Designing a minibinder against a Burkholderia acetyltransferase

The target is a GNAT family N-acetyltransferase from Burkholderia, or possibly one domain of it.

Target sequence: MRVRMNKSAIVAAVDGWQCFKHDLLRARAQRSNGGWANYFLLHVGSDEAGLMVLDILDRPPCAVIREIYVLPDFRQGGLGDQLLSHAQTVAERRLLRTLKLEVRPLDASTSLEWLTQWYLKRGFREDPTRPAEMIKEFAGSTVS

The site includes the target's Q30 to A37, which runs from a helix through a loop into a strand. It also takes in strand residues such as D55, L57, V64, R66 and E133, and loop residues such as D58, R59 and R130. The binder is a 70-residue protein of helices and strands.

Starting binder: MPIIEIQIPKNTKEEAEEKIEKLIEEVGESFLAKLKFDNGLTYYFYYNGKKDKSILSGFPLTEEDIELLR

Every structure here is predicted, and every verdict on binding is computed from those structures rather than measured. Each design adds mutations to the best design so far, initially the starting binder, and is compared with it.

Before we order K13N with E17L, does the pair hurt binding to the target?

Prediction: Yes, binding suffers badly. In the binder's first helix, K13 lies against the target's G35 and W36, while E17 sits near the similarly charged target D58. Leucine would remove that repulsion, but asparagine offers less chain to pack with. The model finds no reliable placement for this variant, and neither mutation can be blamed alone.

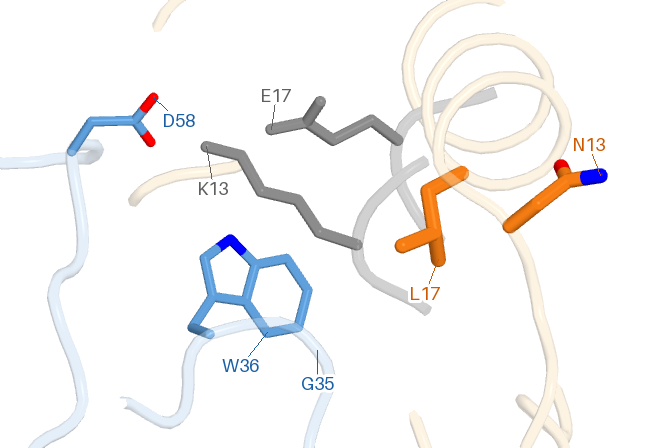
K13N and E17L laid onto the earlier pose near target G35, W36 and D58, with old side chains gray, new ones orange and target residues blue. These views use one predicted model apiece and draw its polar contacts as dashes; the description keeps to bonds found in a majority of the models.

Does K13R represent an improvement in binding?

Prediction: No, binding is about the same. Arginine keeps the lysine's packing on the target's G35 and W36 and adds a salt bridge to its D58. Exposed salt bridges often earn little, because water already satisfies both charges. K13 stays for now.

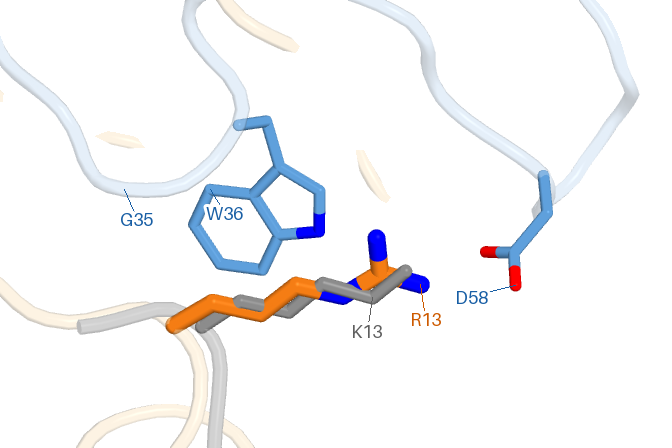
K13R with target G35, W36 and D58.

Does E64S, in the binder's second helix, hurt or help?

Prediction: It hurts greatly. E64 only grazes the target's T129, yet with serine the complex cannot be modelled confidently. The contacts do not explain this, although serine's weaker preference for helices may matter.

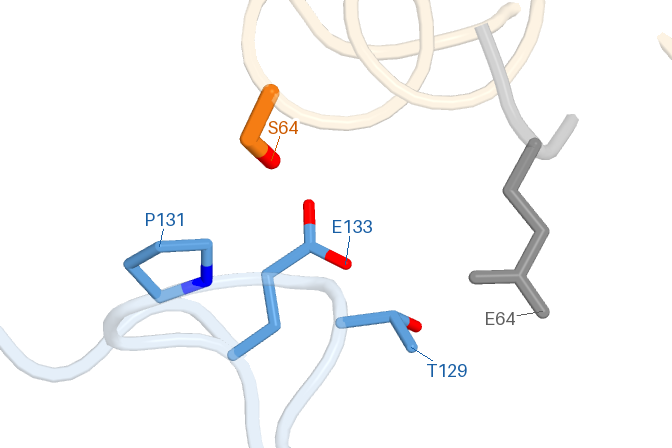
E64S laid onto the earlier pose near target T129, P131 and E133.

Should Y43W be considered a downgrade from the best design so far?

Prediction: Yes, a steep one. From the binder's third strand, Y43 packs against the target's G34, W36 and D55 and hydrogen-bonds to D55. Tryptophan yields no dependable pose. It is aromatic too, but probably too bulky here, and it lacks the tyrosine hydroxyl.

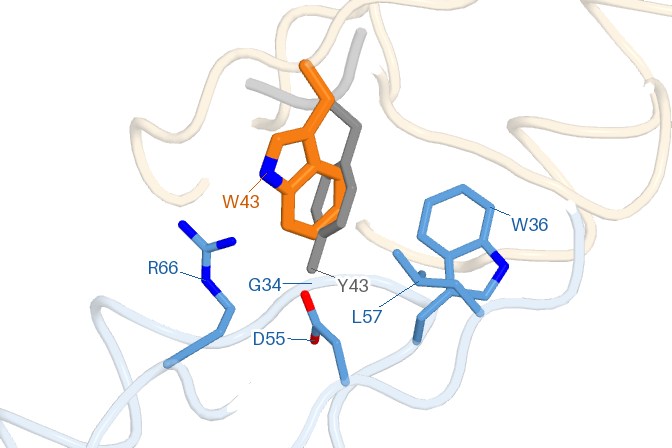
Y43W laid onto the earlier pose near target G34, W36, D55, L57 and R66.

Before L35A goes on the order sheet, does it hurt binding?

Prediction: No, it is essentially neutral. L35, on the binder's second strand, just brushes the target's W36. Alanine gives up that touch, while binder T62 settles against target R130. The leucine seems to contribute little here, but with no gain from replacing it, it stays.

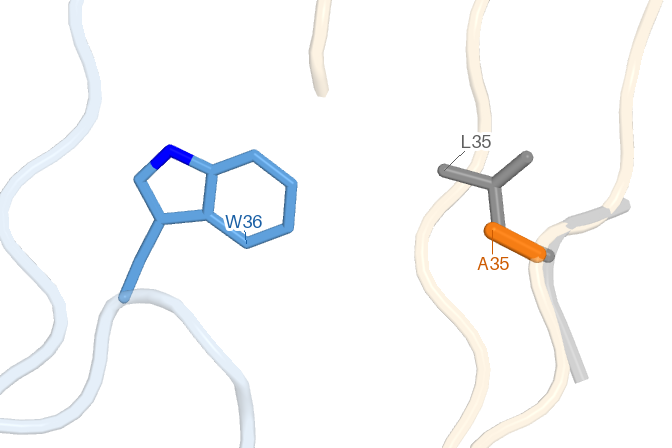
L35A with target W36.

Is L35M with E64K an improvement?

Prediction: No, binding is neither better nor worse. Like their predecessors, the binder's M35 and K64 only skim the target's W36 and T129, respectively. Since position 64 accepts a charge reversal here but not serine, it may need a long, helix-friendly side chain more than a negative one. Neither mutation is kept.

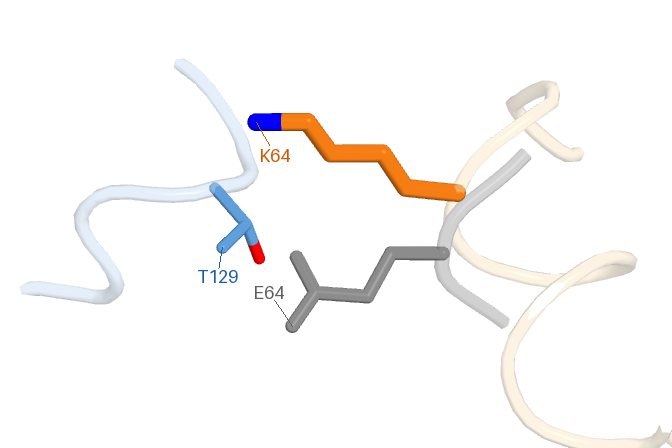
E64K with target T129.

Does L41R with T62S hurt or help?

Prediction: It helps, and this becomes the best design so far. On the binder's third strand, L41 rested on the target's S32 and N33. R41 packs on target S32 and R66, despite sharing R66's charge, and forms a backbone-to-backbone hydrogen bond with N33. In a binder loop, S62 drops threonine's faint contact with target R130.

Elsewhere, binder L35 now packs on target W36, and binder N39 loses its hydrogen bonds to the backbone of target Q30 and N33. The new backbone pairing is a plausible source of the gain, but the mutations are not tested separately.

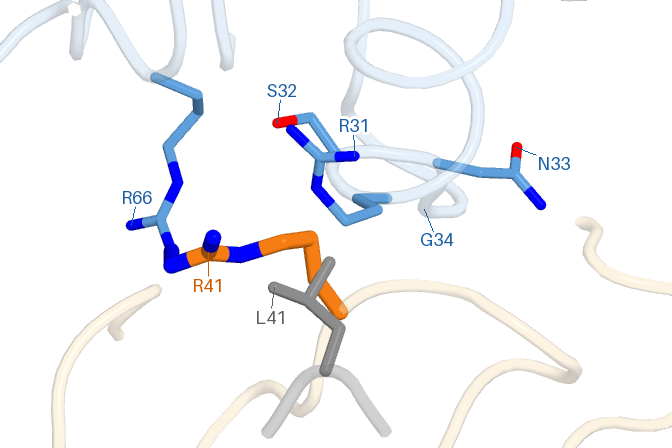
L41R with target R31, S32, N33, G34 and R66.

Should we count Y43I as a downgrade?

Prediction: Yes, a large one. Isoleucine still reaches the target's W36 but loses the packing on G34 and D55 and the hydrogen bond to D55. Binder R41 also trades its backbone pairing with target N33 for a bond to the backbone of S32. Hydrophobicity alone apparently cannot replace the tyrosine's reach and polar tip.

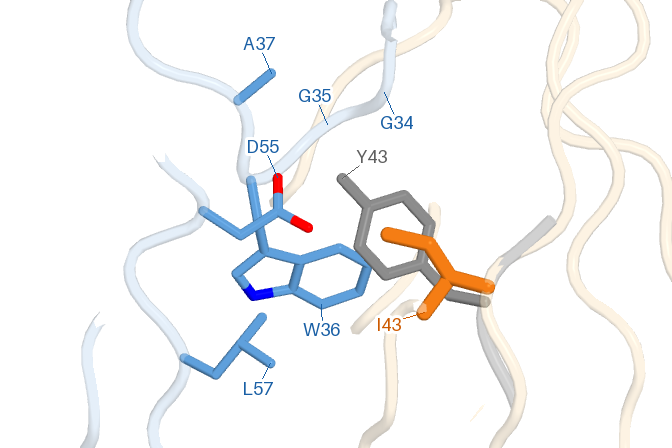
Y43I with target G34, G35, W36, A37, D55 and L57.

Before ordering Y43A with S57E, should we expect harm to binding?

Prediction: Yes, binding suffers severely, and no convincing complex emerges. Alanine removes the ring and hydroxyl that meet the target's G34, W36 and D55. That could suffice, given the earlier replacements of Y43. However, glutamate also adds bulk and charge on the binder's fourth strand, where S57 lightly touched target L57.

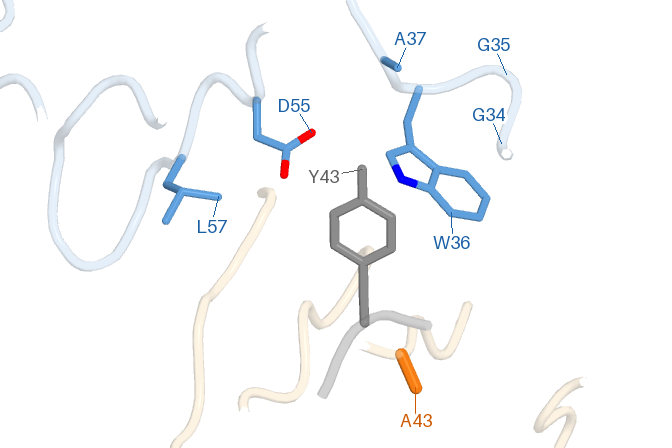
Y43A with target G34, G35, W36, A37, D55 and L57.

Does E17P with G40E represent an improvement?

Prediction: No, a major regression. P17 removes the like charge near the target's D58 and packs on its W36. Binder G40 had glancing contact with target Q30, R31 and N33, of which E40 keeps only R31. Binder I20 and L56 gain packing on target W36 and L57, respectively, but binder K13 and L35 leave W36, and R41 loses its backbone bond to target N33. Proline may distort the first helix, or the start of the third strand may need glycine's flexibility.

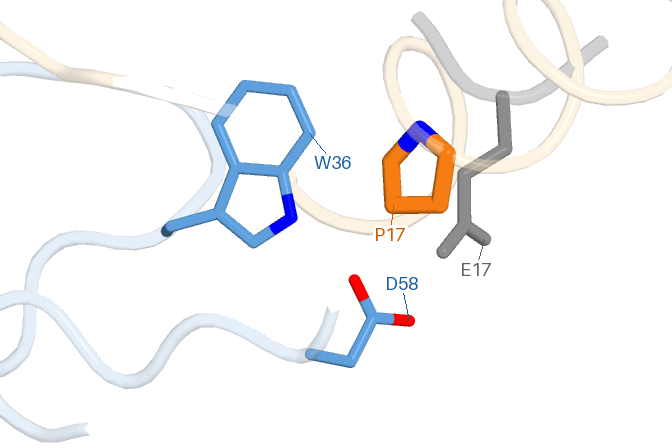
E17P with target W36 and D58.

Does F37Y with S57E hurt or help?

Prediction: It hurts a great deal, leaving the binder without a trustworthy pose. F37, on its second strand, covers the target's G34, G35 and W36, where an added hydroxyl might be crowded or lack a partner. S57E again puts a charge beside target L57, so either mutation could be responsible.

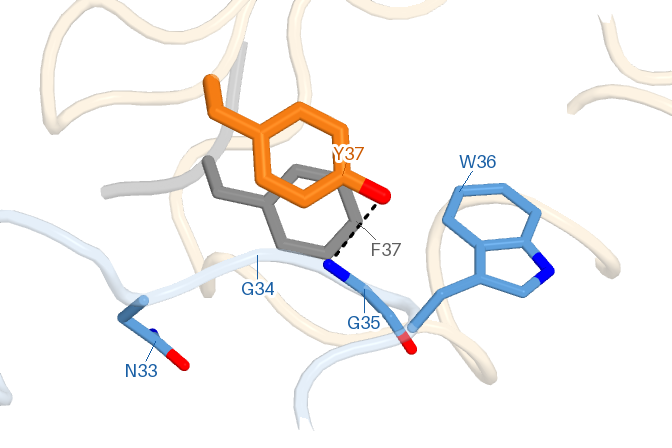
F37Y with target N33, G34, G35 and W36.

Should K13R with D38V be considered a downgrade?

Prediction: No, an upgrade, and both mutations are carried forward. R13 again keeps the packing on the target's G35 and W36 and adds the salt bridge to D58. In a binder loop, V38 only grazes target N33, as aspartate did. K13R alone was neutral in the starting binder, so the gain may involve D38V or the mutations adopted since. The contacts do not settle this.

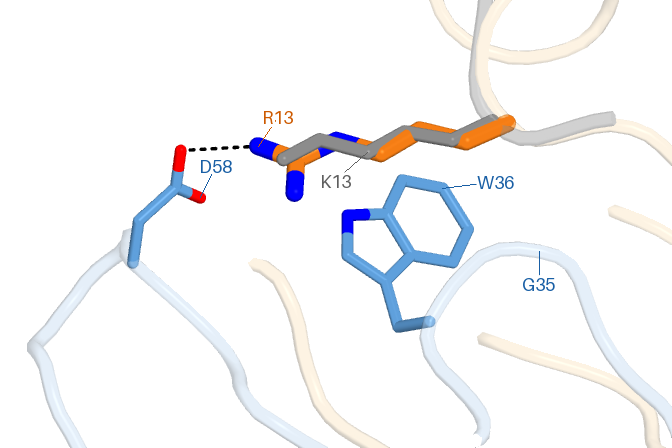
K13R with target G35, W36 and D58.

Before we order R41D with F59W, does the pair hurt binding?

Prediction: Yes, binding suffers heavily, with no credible placement on the target. Binder R41 sits near the target's positive R66 and R104, so aspartate looks complementary, but it is short and poorly suited to strands. Binder F59, in a loop, packs against target V64, L101, E102 and E133, where tryptophan may be too large. Their effects cannot be separated.

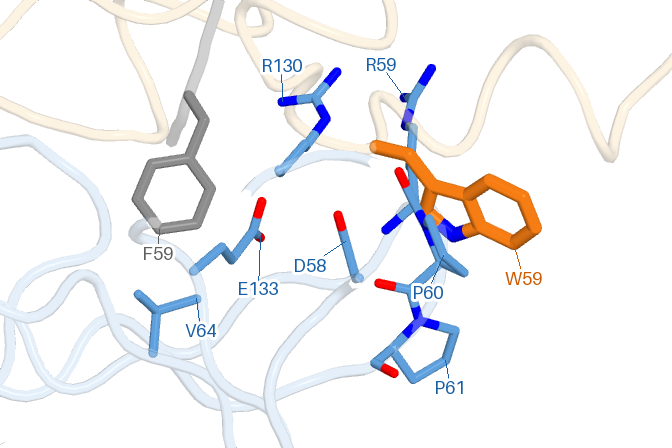
F59W laid onto the earlier pose near target D58, R59, P60, P61, V64, R130 and E133.

Is G58S an improvement?

Prediction: Yes, an improvement, and it becomes the best design so far. Glycine in this binder loop offered only a backbone hydrogen bond to the target's R66. Serine keeps that, adds hydrogen bonds to target D55 and R66, and packs against V64 and R66. The gain belongs to this mutation alone, probably because a small hydroxyl group can both donate to aspartate and accept from arginine.

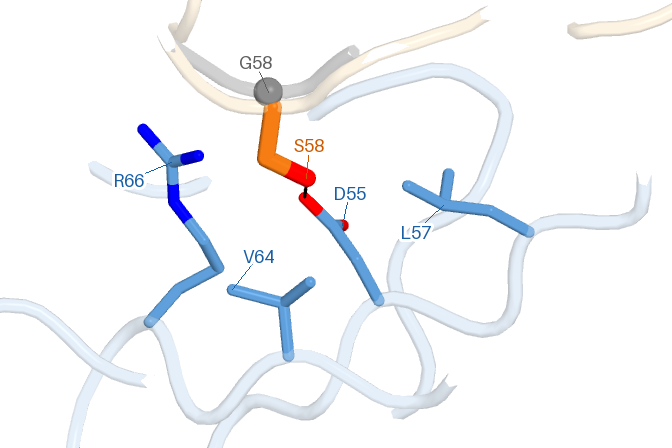
G58S with target D55, L57, V64 and R66.

Does N39D with F59M hurt or help?

Prediction: Neither, so the pair is set aside. Binder loop residue 39 hydrogen-bonds to the target's N33 through its backbone, which aspartate preserves. M59 keeps phenylalanine's contact with target E133 and exchanges V64, L101 and E102 for K100. A flexible hydrophobic chain seems able to stand in for the ring.

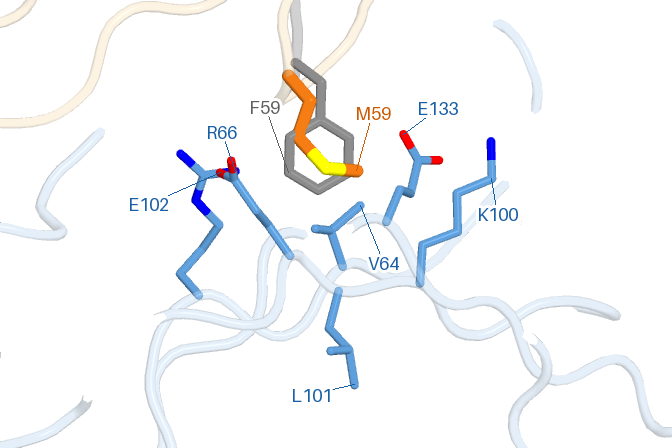
F59M with target V64, R66, K100, L101, E102 and E133.

Should Y43K with S57P be considered a downgrade?

Prediction: Yes, a severe one, with no well-defined complex. By now binder Y43 packs on the target's L57 as well as G34, W36 and D55. Lysine could in principle pair with D55, but lacks the flat ring. Proline, replacing binder S57 beside target L57, also removes a backbone hydrogen-bond donor from a strand. Either or both could do the damage.

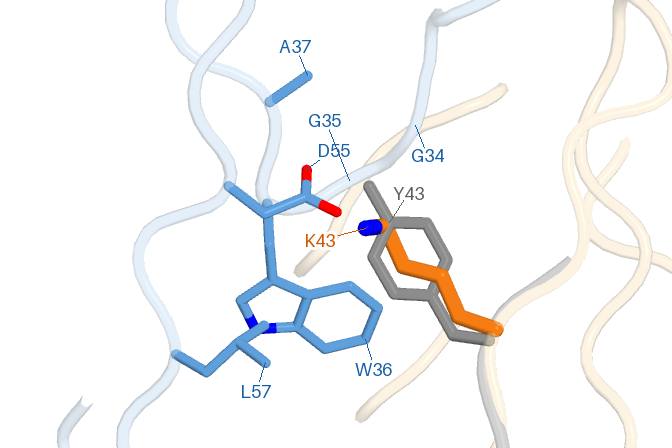
Y43K laid onto the earlier pose near target G34, G35, W36, A37, D55 and L57.

Before E17V and D65E go on the order sheet, do they hurt binding?

Prediction: Yes, binding suffers greatly, and the binder's position becomes uncertain. D65, in its second helix, forms a salt bridge with the target's R130, which the longer glutamate might misalign. Valine removes the like charge near target D58 but suits helices poorly. Every design replacing E17 has fared much worse, though always with a second mutation that may be responsible.

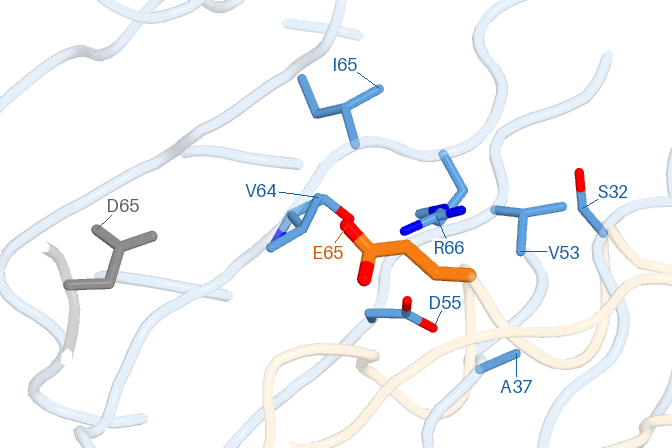
D65E laid onto the earlier pose, with target S32, A37, V53, D55, V64, I65 and R66.

Does S57I with S58V represent an improvement?

Prediction: No, a large regression. Binder I57 loses serine's light touch on the target's L57. Binder V58 packs on target L57, V64 and R66 and keeps its backbone bond to R66, but cannot make serine's side-chain hydrogen bonds to D55 and R66. Binder Y43 also slips off target L57, binder V38 loses a backbone bond to target N33, and binder E17 moves away from target D58. The missing hydroxyl at 58 is a likely cause, though S57I may contribute.

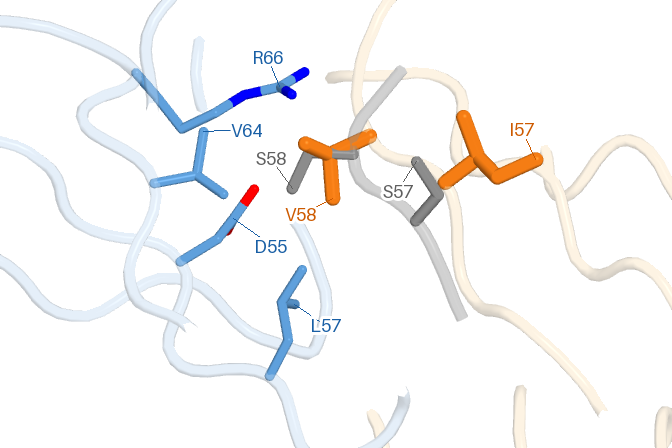
S58V and S57I with target D55, L57, V64 and R66.

The best design overall is the one completed by G58S. It carries K13R, D38V, L41R, T62S and G58S, has a confidently modelled interface, and is predicted to bind far better than the starting binder.

Final binder: MPIIEIQIPKNTREEAEEKIEKLIEEVGESFLAKLKFVNGRTYYFYYNGKKDKSILSSFPLSEEDIELLR

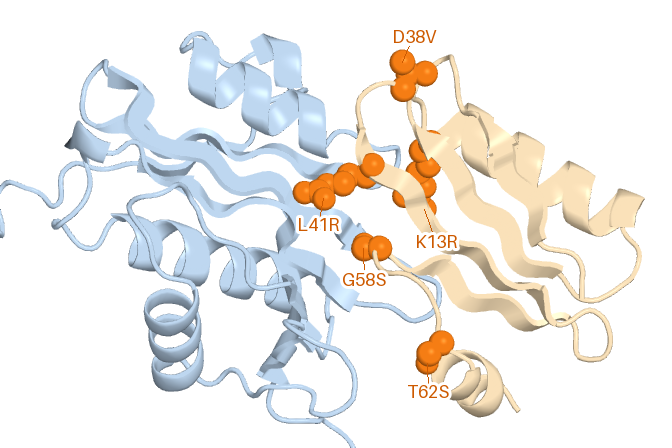
The whole final complex, with the target pale blue, the binder pale orange and side chains that differ from the start as orange spheres.

The predictions favor a binder that covers the target's G34, G35 and W36 and meets its D55 and R66 with well-placed polar groups. Tyrosine at binder position 43 does both packing and hydrogen bonding, and every design replacing it fares much worse. Serine at 58, joining target D55 and R66, is the clearest single gain. Binder R13, A16, L35 and F37 complete the cover of W36, while arginine at 41, adopted alongside S62, pairs its backbone with target N33.

Around this core, the favored design holds target R59 with binder F45, S54 and L56, and target R130 with binder D65. Position 59 appears to suit a hydrophobic side chain such as phenylalanine or methionine. Position 35 tolerates some variety, as does 64, though not serine.

The predictions argue against replacing Y43 and, less firmly because the mutations come in pairs, against losing the hydroxyl at 58, enlarging F37 or F59, or altering E17, G40, S57 or D65. They also discourage judging by charge alone: the best design keeps binder E17 near target D58 and binder R41 near target R66 and R104, and no design that removes either of those binder charges improves predicted binding.